Designing a minibinder against the phosphohistidine phosphatase SixA

The binder covers a surface of bacterial SixA made up of a strand near the C-terminus, the tail that follows it, and neighboring helices and loops. Exposed hydrophobic side chains lie there among lysines and arginines.

Target sequence: MQLYFLRHGEADWPDWKKSDDERPLTKPGKKEMHEVGAFLARLKVRPDLILTSPLPRASQTAEIAAEHLKSKCREDKRLAPGFGPAELEELSRKYSVESLMVVGHEPDFTKTISALTGASLKLSKAGVALVDVDLSSRKGRLLWLFPPKVTKK

Starting binder, 70 residues in four helices: MSFLDELEKERKKRLAGKSFNEYLGDPETRKHTVELYEKYIGESDDPEDLETAENFDKAYKQSYERWKKQ

Folding the sequences together gives this model.
């Protein structure tokens, strides 16, 4: 299975007064997600399904990505903070697809990718990693790491 | 020429008969991708910025060596 990990975009509000979980994407965060979405679309990234954390910053990220990639998008609470290998296994059983994008949070994605591949890495906000996962062995290979700053180069 | 233009040009040149995953998994594709990161990202002035070509190359190698032994 092709598994794309997409970390939610910029949501840092200096004077945020509501619950931390309610933080949406900033205006620069939305702009960057449109640039990332267009970049991925030009490379013909076409996940069969996009699953997202229900937190607004992640769901907004997923909606922008889904628009550019022409993919169906669904929320799944297993992608909320606390996501790990056990939750990924449950998702892979529930959603039987060849290509999946998951939208969520750090440090969950860094830890999950390390568990699958042995690679040590950090995803930036709006960053993407592609892992080729063998569902039977629960092991994967890191194929691609995309830092969003390259969209401006 | 942009980072995306160079990556796409190399992909088109080398993709003949390969899937996207086979293309990205090829050691020559990895080397070319790391070279592009060196060219366009370079070194960071922020010691906490781990998004460097060296760290990406290390992550690819860690994953490839573990996977190859399976």
């Amino acid at each position: 299975m092709q598994l794309y990990f997409l970390r939610h975009g910029e949501a840092d509000w200096p004077d945020w007064k509501k619950s931390d979980d309610e933080r949406p994407l900033t205006k620069p965060g939305k702009k960057e997600m449109h640039e990332v979405g267009a970049f991925l679309a030009r490379l013909k990234v076409r996940p069969d399904l996009i699953l997202t954390s229900p937190l607004p910053r992640a769901s907004q990220t997923a909606e922008i990505a889904a628009e550019h990639l022409k993919s169906k998008c669904r929320e799944d609470k297993r992608l909320a903070p606390g996501f790990g290998p056990a939750e990924l296994e449950e998702l892979s059983r529930k959603y039987s697809v060849e290509s999946l994008m998951v939208v969520g949070h750090e440090p969950d994605f860094t830890k999950t990718i390390s568990a699958l591949t042995g690679a040590s890495l950090k995803l930036s906000k709006a960053g993407v990693a592609l892992v080729d996962v063998d569902l039977s062995s629960r092991k994967g290979r890191l194929l691609w790491l995309f830092p969003p700053k390259v969209t401006k180069k | 020429m942009s980072f995306l233009d160079e990556l796409e040009k190399e992909r088109k040149k080398r993709l003949a008969g390969k899937s996207f995953n086979e293309y990205l998994g090829d050691p020559e594709t990895r080397k070319h991708t790391v070279e592009l990161y060196e060219k366009y990202i370079g070194e960071s002035d922020d010691p906490e910025d781990l998004e460097t070509a060296e760290n990406f190359d290390k992550a690819y190698k860690q994953s490839y060596e573990r996977w190859k032994k399976q």

All structures and outcomes here are computed, not measured, so read every effect on binding as a prediction. Each mutant is made from the baseline, the best design so far, and compared with it. Changes always refer to binder residues.

1. What does F3I/F56V/S63M do to the starting design? Prediction: it greatly diminishes binding. In the baseline, binder F3 rests on target F39 and V150, binder F56 on target L145 and P147, and binder S63 hydrogen-bonds to the backbone of target L142. The mutant cannot be placed reliably on SixA, so its contacts are unknown. Shrinking both aromatics and replacing a small hydroxyl side chain could each contribute.

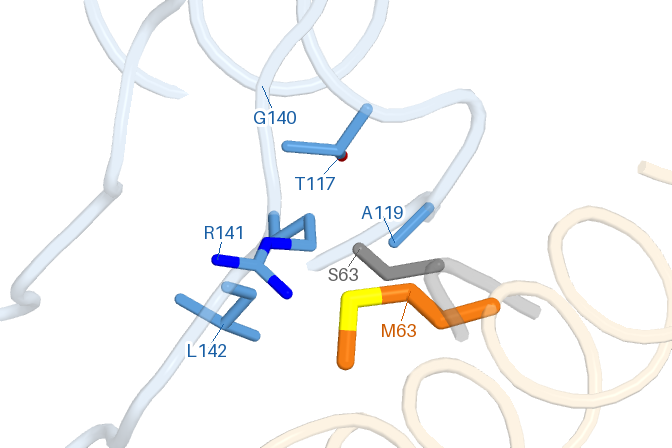
S63M near target R141 and L142, with the old side chain in gray, the new one in orange and target residues in blue. Dashes in these pictures mark polar contacts in a single prediction; a bond that most other predictions lack is treated as absent in the text.

2. How does N21R/Y64E/R66N compare? Prediction: the modelled interface improves. Binder position 21 trades a hydrogen bond to target Q2 for a salt bridge with target D132. In helix 4, E64 pairs with target R141, which the tyrosine only grazed, and N66 adds a hydrogen bond to the backbone of target T117. Better charge matching is a plausible reason, though no single change can take the credit. This mutant becomes the baseline.

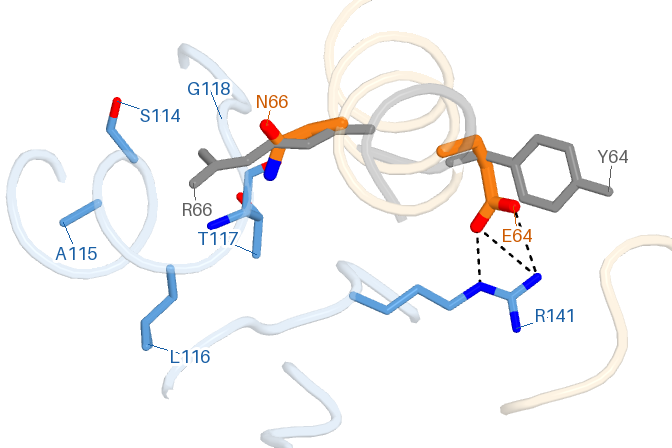
R66N and Y64E with target T117, G118 and R141.

3. What happens with Y37K alone? Prediction: this mutant is expected to be a much weaker binder. The lysine keeps the hydrogen bond to the backbone of target L145, but lies against target F146 where the tyrosine covered P147 and V150. Binder Y40 and I41 also lose their hold on the target's tail. The ring's broad surface therefore seems to matter beyond the hydrogen bond.

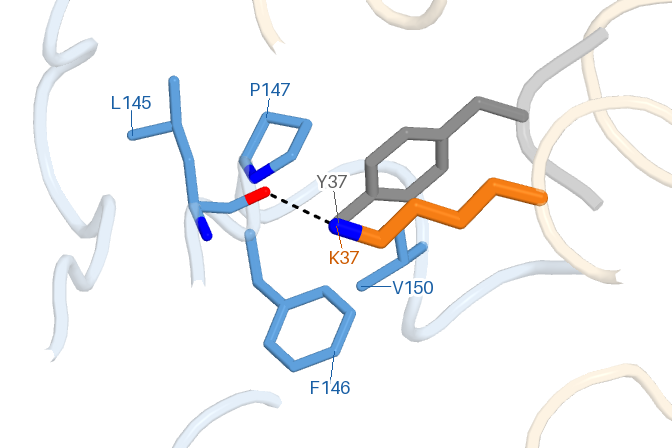
Y37K with target L145, F146, P147 and V150.

4. How does R11H/Y37R/N66A fare? Prediction: it is far inferior by the score. Binder H11 gains a hydrogen bond to the backbone of target L43, while A66 loses the one to target T117. Binder R37 touches target F146 but gives up both the L145 hydrogen bond and the packing on P147 and V150. As with lysine, a flexible cation seems a poor substitute for the ring, although the other changes may share the blame.

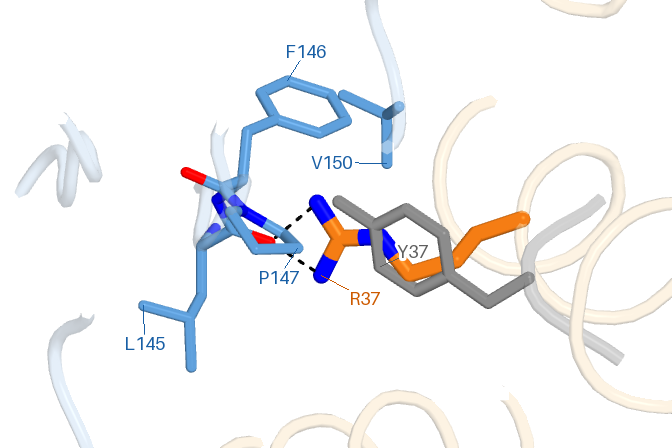
Y37R beside target residues L145 to P147 and V150.

5. What is the effect of R21Q/N55Q/Q62E? Prediction: binding is essentially unchanged, and the baseline stays. Binder Q21 still touches target Q2 but has no salt bridge with D132, which suggests that this pair is dispensable. Binder position 55 has no lasting contact in either form. E62 does what the glutamine did, resting on target A119 and hydrogen-bonding to the backbone of S120.

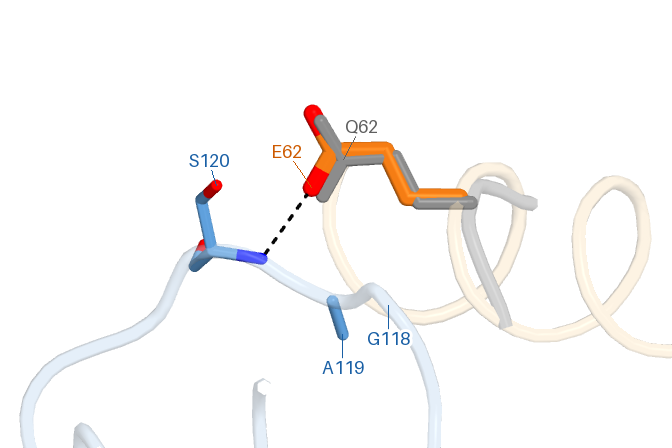
Q62E with target G118, A119 and S120.

6. Where does F56L leave the design? Prediction: it diminishes binding. The phenylalanine in helix 4 lies on target L145 and P147, whereas leucine only brushes L145. Binder E51 also loses its hydrogen bonds to target S124 and K149. Leucine is hydrophobic too, but it apparently lacks the reach and flat face needed to fill this space.

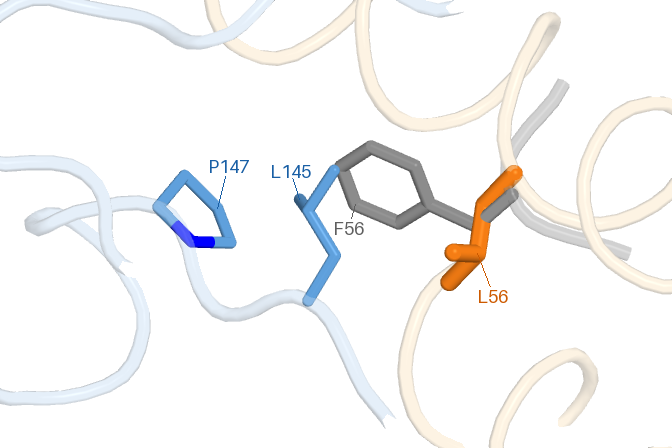
F56L next to target L145 and P147.

7. What follows from R11I/R21E/Y40D? Prediction: the modelled interface deteriorates sharply. Binder I11 settles on target L43, E21 exchanges the salt bridge with target D132 for a hydrogen bond to Y4, and D40 pairs with target K153 where the tyrosine packed. These contacts look reasonable and do not explain the result by themselves. The cost may lie in helix 1, where binder F3 and L4 lose contact with target F39 and R42, respectively.

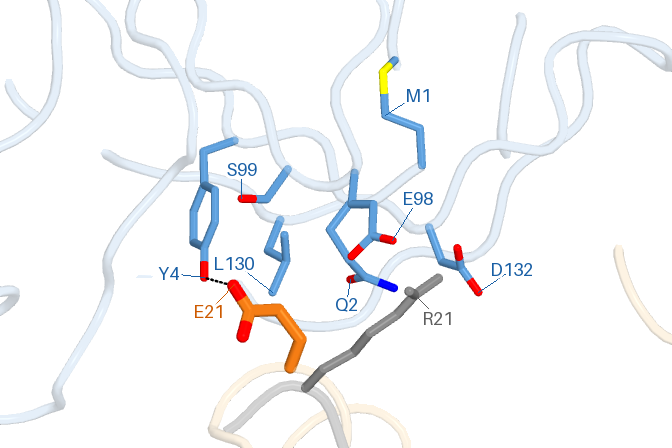
R21E with target Q2, Y4 and D132.

8. How does L50Y/F56N/S63N perform? Prediction: a much weaker binder is expected. No dependable bound arrangement emerges, so only the old contacts offer clues. Binder L50 hardly reaches target K122, but F56 covers a hydrophobic patch that asparagine would suit poorly, and S63 bonds to the backbone of target L142. Mutant 1 also changes positions 56 and 63 together, so the serine's own importance remains unresolved.

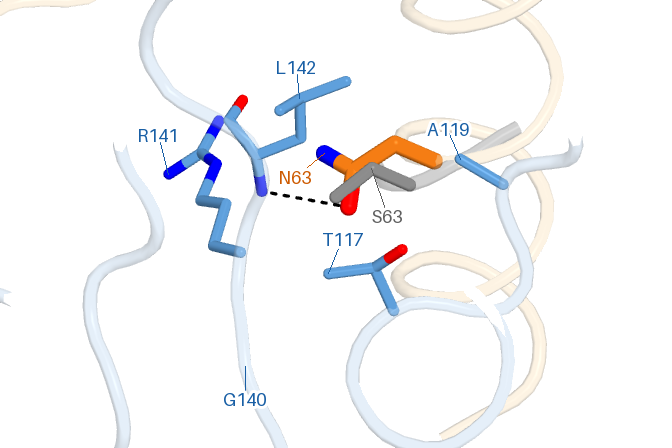
S63N near target G140, R141 and L142.

9. What about F3W/Y37I/E64D? Prediction: the mutant is inferior by the score. Binder W3 keeps the packing on target F39 and V150 but loses a backbone hydrogen bond with K153. Binder I37 touches target W144 and P147, yet its side chain cannot hydrogen-bond to L145. Binder D64, a carbon shorter than glutamate, no longer forms the salt bridge with target R141. Any of these losses could contribute.

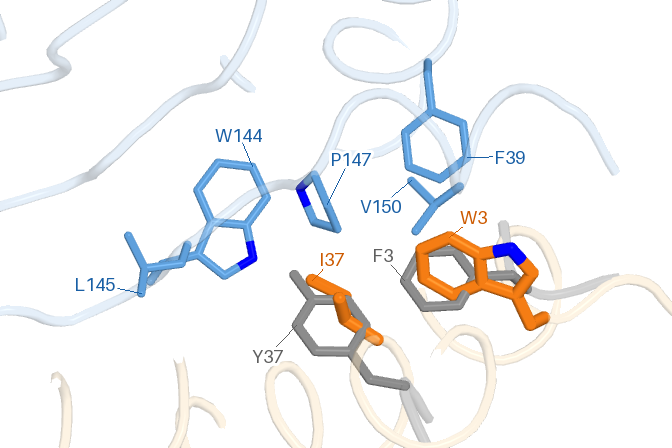
F3W and Y37I with target F39, W144, L145, P147 and V150, the old binder overlaid on the new pose.

10. What does the single change D49Q do? Prediction: it diminishes binding. The aspartate in helix 4 forms a salt bridge with target K149, while the neutral glutamine merely rests against P147 and K149. Binder I41 and T52 gain packing on target P147, apparently without making up the difference. A negative charge seems useful beside this lysine.

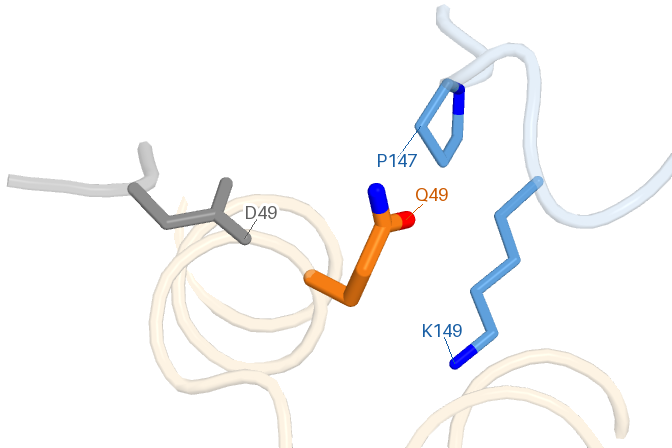
D49Q with target P147 and K149, the old binder overlaid on the new pose.

11. How does F3R/Y60I/Q70K turn out? Prediction: the modelled interface deteriorates greatly. Binder R3 keeps its backbone bond with target K153 but leaves the hydrophobic F39 and V150. Binder I60 touches only target L142, where the tyrosine also covered W144 and L145 and bonded to the L145 backbone. Binder K70 scarcely meets target K139. Losing aromatic packing and adding positive charge near lysines are both plausible causes.

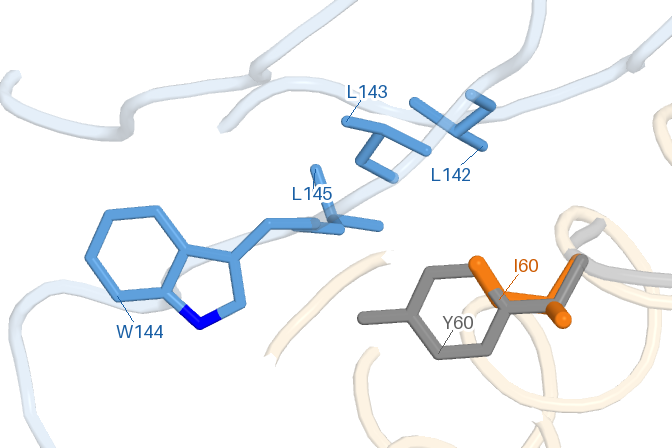
Y60I beside the target strand from L142 to L145.

12. What comes of I41Y? Prediction: it strongly boosts binding. The tyrosine in helix 3 keeps isoleucine's packing on target K149 and V150, extends to K153, and hydrogen-bonds to the backbone of K149. A long ring with a polar tip seems well suited to this tail, which offers both nonpolar surface and exposed backbone. Elsewhere, binder T52 gains a hydrogen bond to target K149, F20 reaches target W144, and T33 meets target F146. This mutant becomes the baseline.

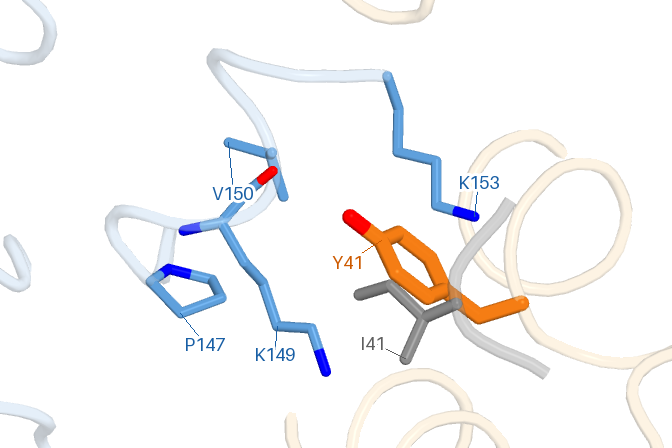
I41Y with target P147, K149, V150 and K153.

13. How does Y23F/Y41I/E64Y measure up? Prediction: it is far inferior by the score. Binder F23 loses steady contact with target W144, and Y64 cannot form the salt bridge with target R141. Binder I41 gives up the K149 hydrogen bond and the reach to K153 on the target. Since mutant 12 isolates the benefit of tyrosine at 41, that reversal probably explains much of the drop.

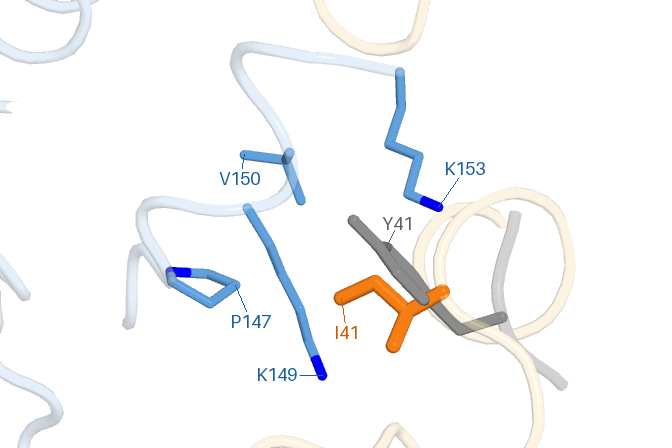
Y41I beside target K149, V150 and K153.

14. What does Y37L/Y60V/Q62E bring? Prediction: the mutant is expected to be a weaker binder. Binder L37 loses the hydrogen bond to target L145 and only skims F146 and V150. In this baseline, binder Y60 is already barely in reach of target L142, as is the valine, and E62 again preserves the glutamine's contacts. Position 37 is thus the likeliest cause.

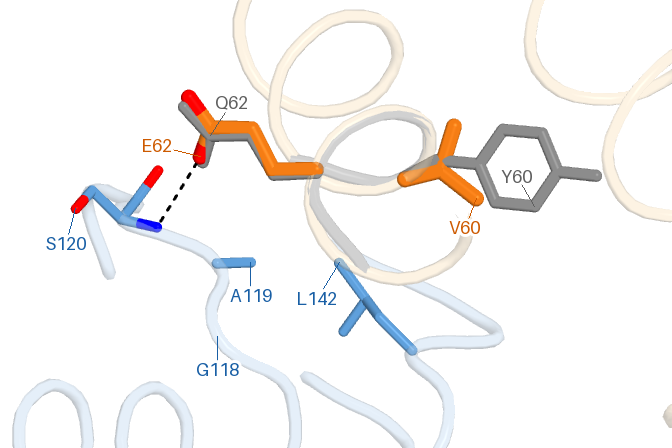
Q62E and Y60V with target A119, S120 and L142.

15. What is the result of F3I/D5E/Q70W? Prediction: the modelled interface deteriorates. Binder I3 holds on to target V150 and K153 but misses F146, and E5 fails to keep the salt bridge with target R42. Binder W70 adds packing on target L116 and T117, while F20 and L24 slip off target W144. The new contact at the binder's end apparently does not offset the losses in helices 1 and 2.

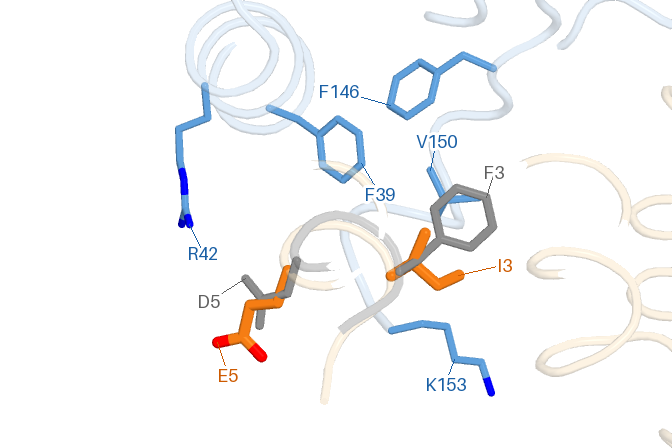
F3I and D5E with target R42, F146, V150 and K153.

16. How does R11S/T33A/F56L behave? Prediction: it greatly diminishes binding. Binder R11 has only glancing contacts, and serine has no steady ones. Binder A33 loses the packing on target F146. Binder F56 spans target L142 through L145 in this baseline, but leucine retains only L145. This agrees with mutant 6, although the larger drop may also reflect the accompanying changes or the different baseline.

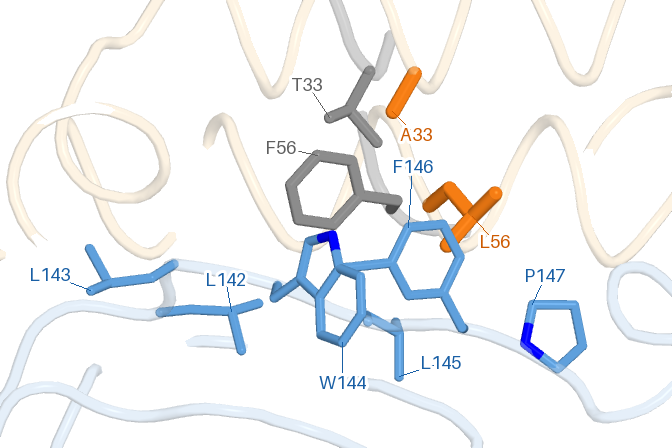
F56L and T33A along target residues L142 to P147.

17. What happens with Y41F/D49E/T52A? Prediction: the mutant is inferior by the score. Binder F41 touches the same tail residues as tyrosine but has no hydroxyl to bond with the backbone of target K149. The longer E49 pairs with target K153 instead of K149, and A52 loses threonine's hydrogen bond to K149. All three changes remove polar links to that lysine, which suggests these links matter collectively.

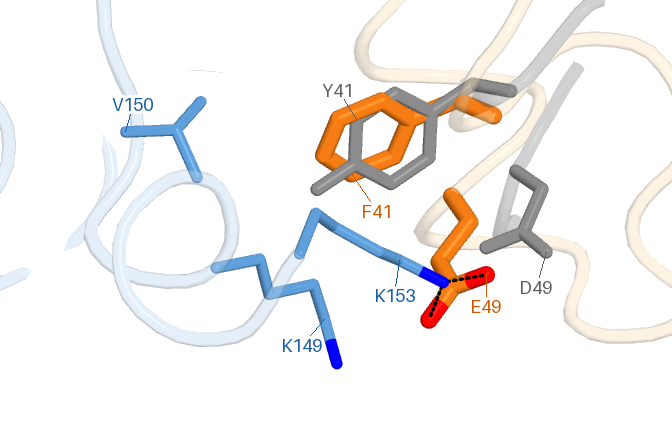
Y41F and D49E with target K149, V150 and K153.

The best design overall is mutant 12, which carries N21R/I41Y/Y64E/R66N and is expected to be a much stronger binder than the start. Its interface is modelled with confidence.

Final sequence: MSFLDELEKERKKRLAGKSFREYLGDPETRKHTVELYEKYYGESDDPEDLETAENFDKAYKQSEENWKKQ

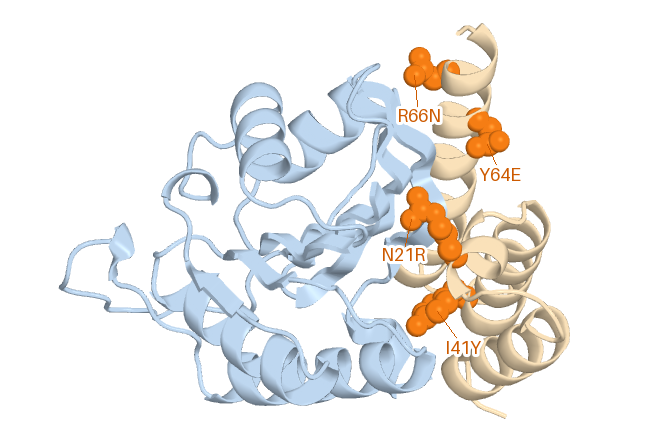
The final complex, with the target in pale blue, the binder in pale orange and the side chains that differ from the start as orange spheres.

What does SixA want from a binder? The predictions favor aromatic side chains over the target's hydrophobic stretch from L142 to V150. Binder position 56 does best as phenylalanine, and positions 37 and 41 as tyrosines that both pack and hydrogen-bond to the target backbone, at L145 and K149 respectively. Single changes support all three choices. Phenylalanine at binder position 3 also appears helpful, though it is only changed alongside other residues.

Around this core, the predictions favor acidic partners for the target's basic residues: most clearly binder D49 for K149, and more tentatively E64 for R141 and D5 for R42. Binder T52, S63 and N66 supply hydrogen bonds whose individual value is unresolved, while positions 21, 55 and 62 appear to tolerate similar polar residues. The models argue against smaller side chains at 56, cationic or aliphatic replacements at 37, and giving up the polar links to target K149.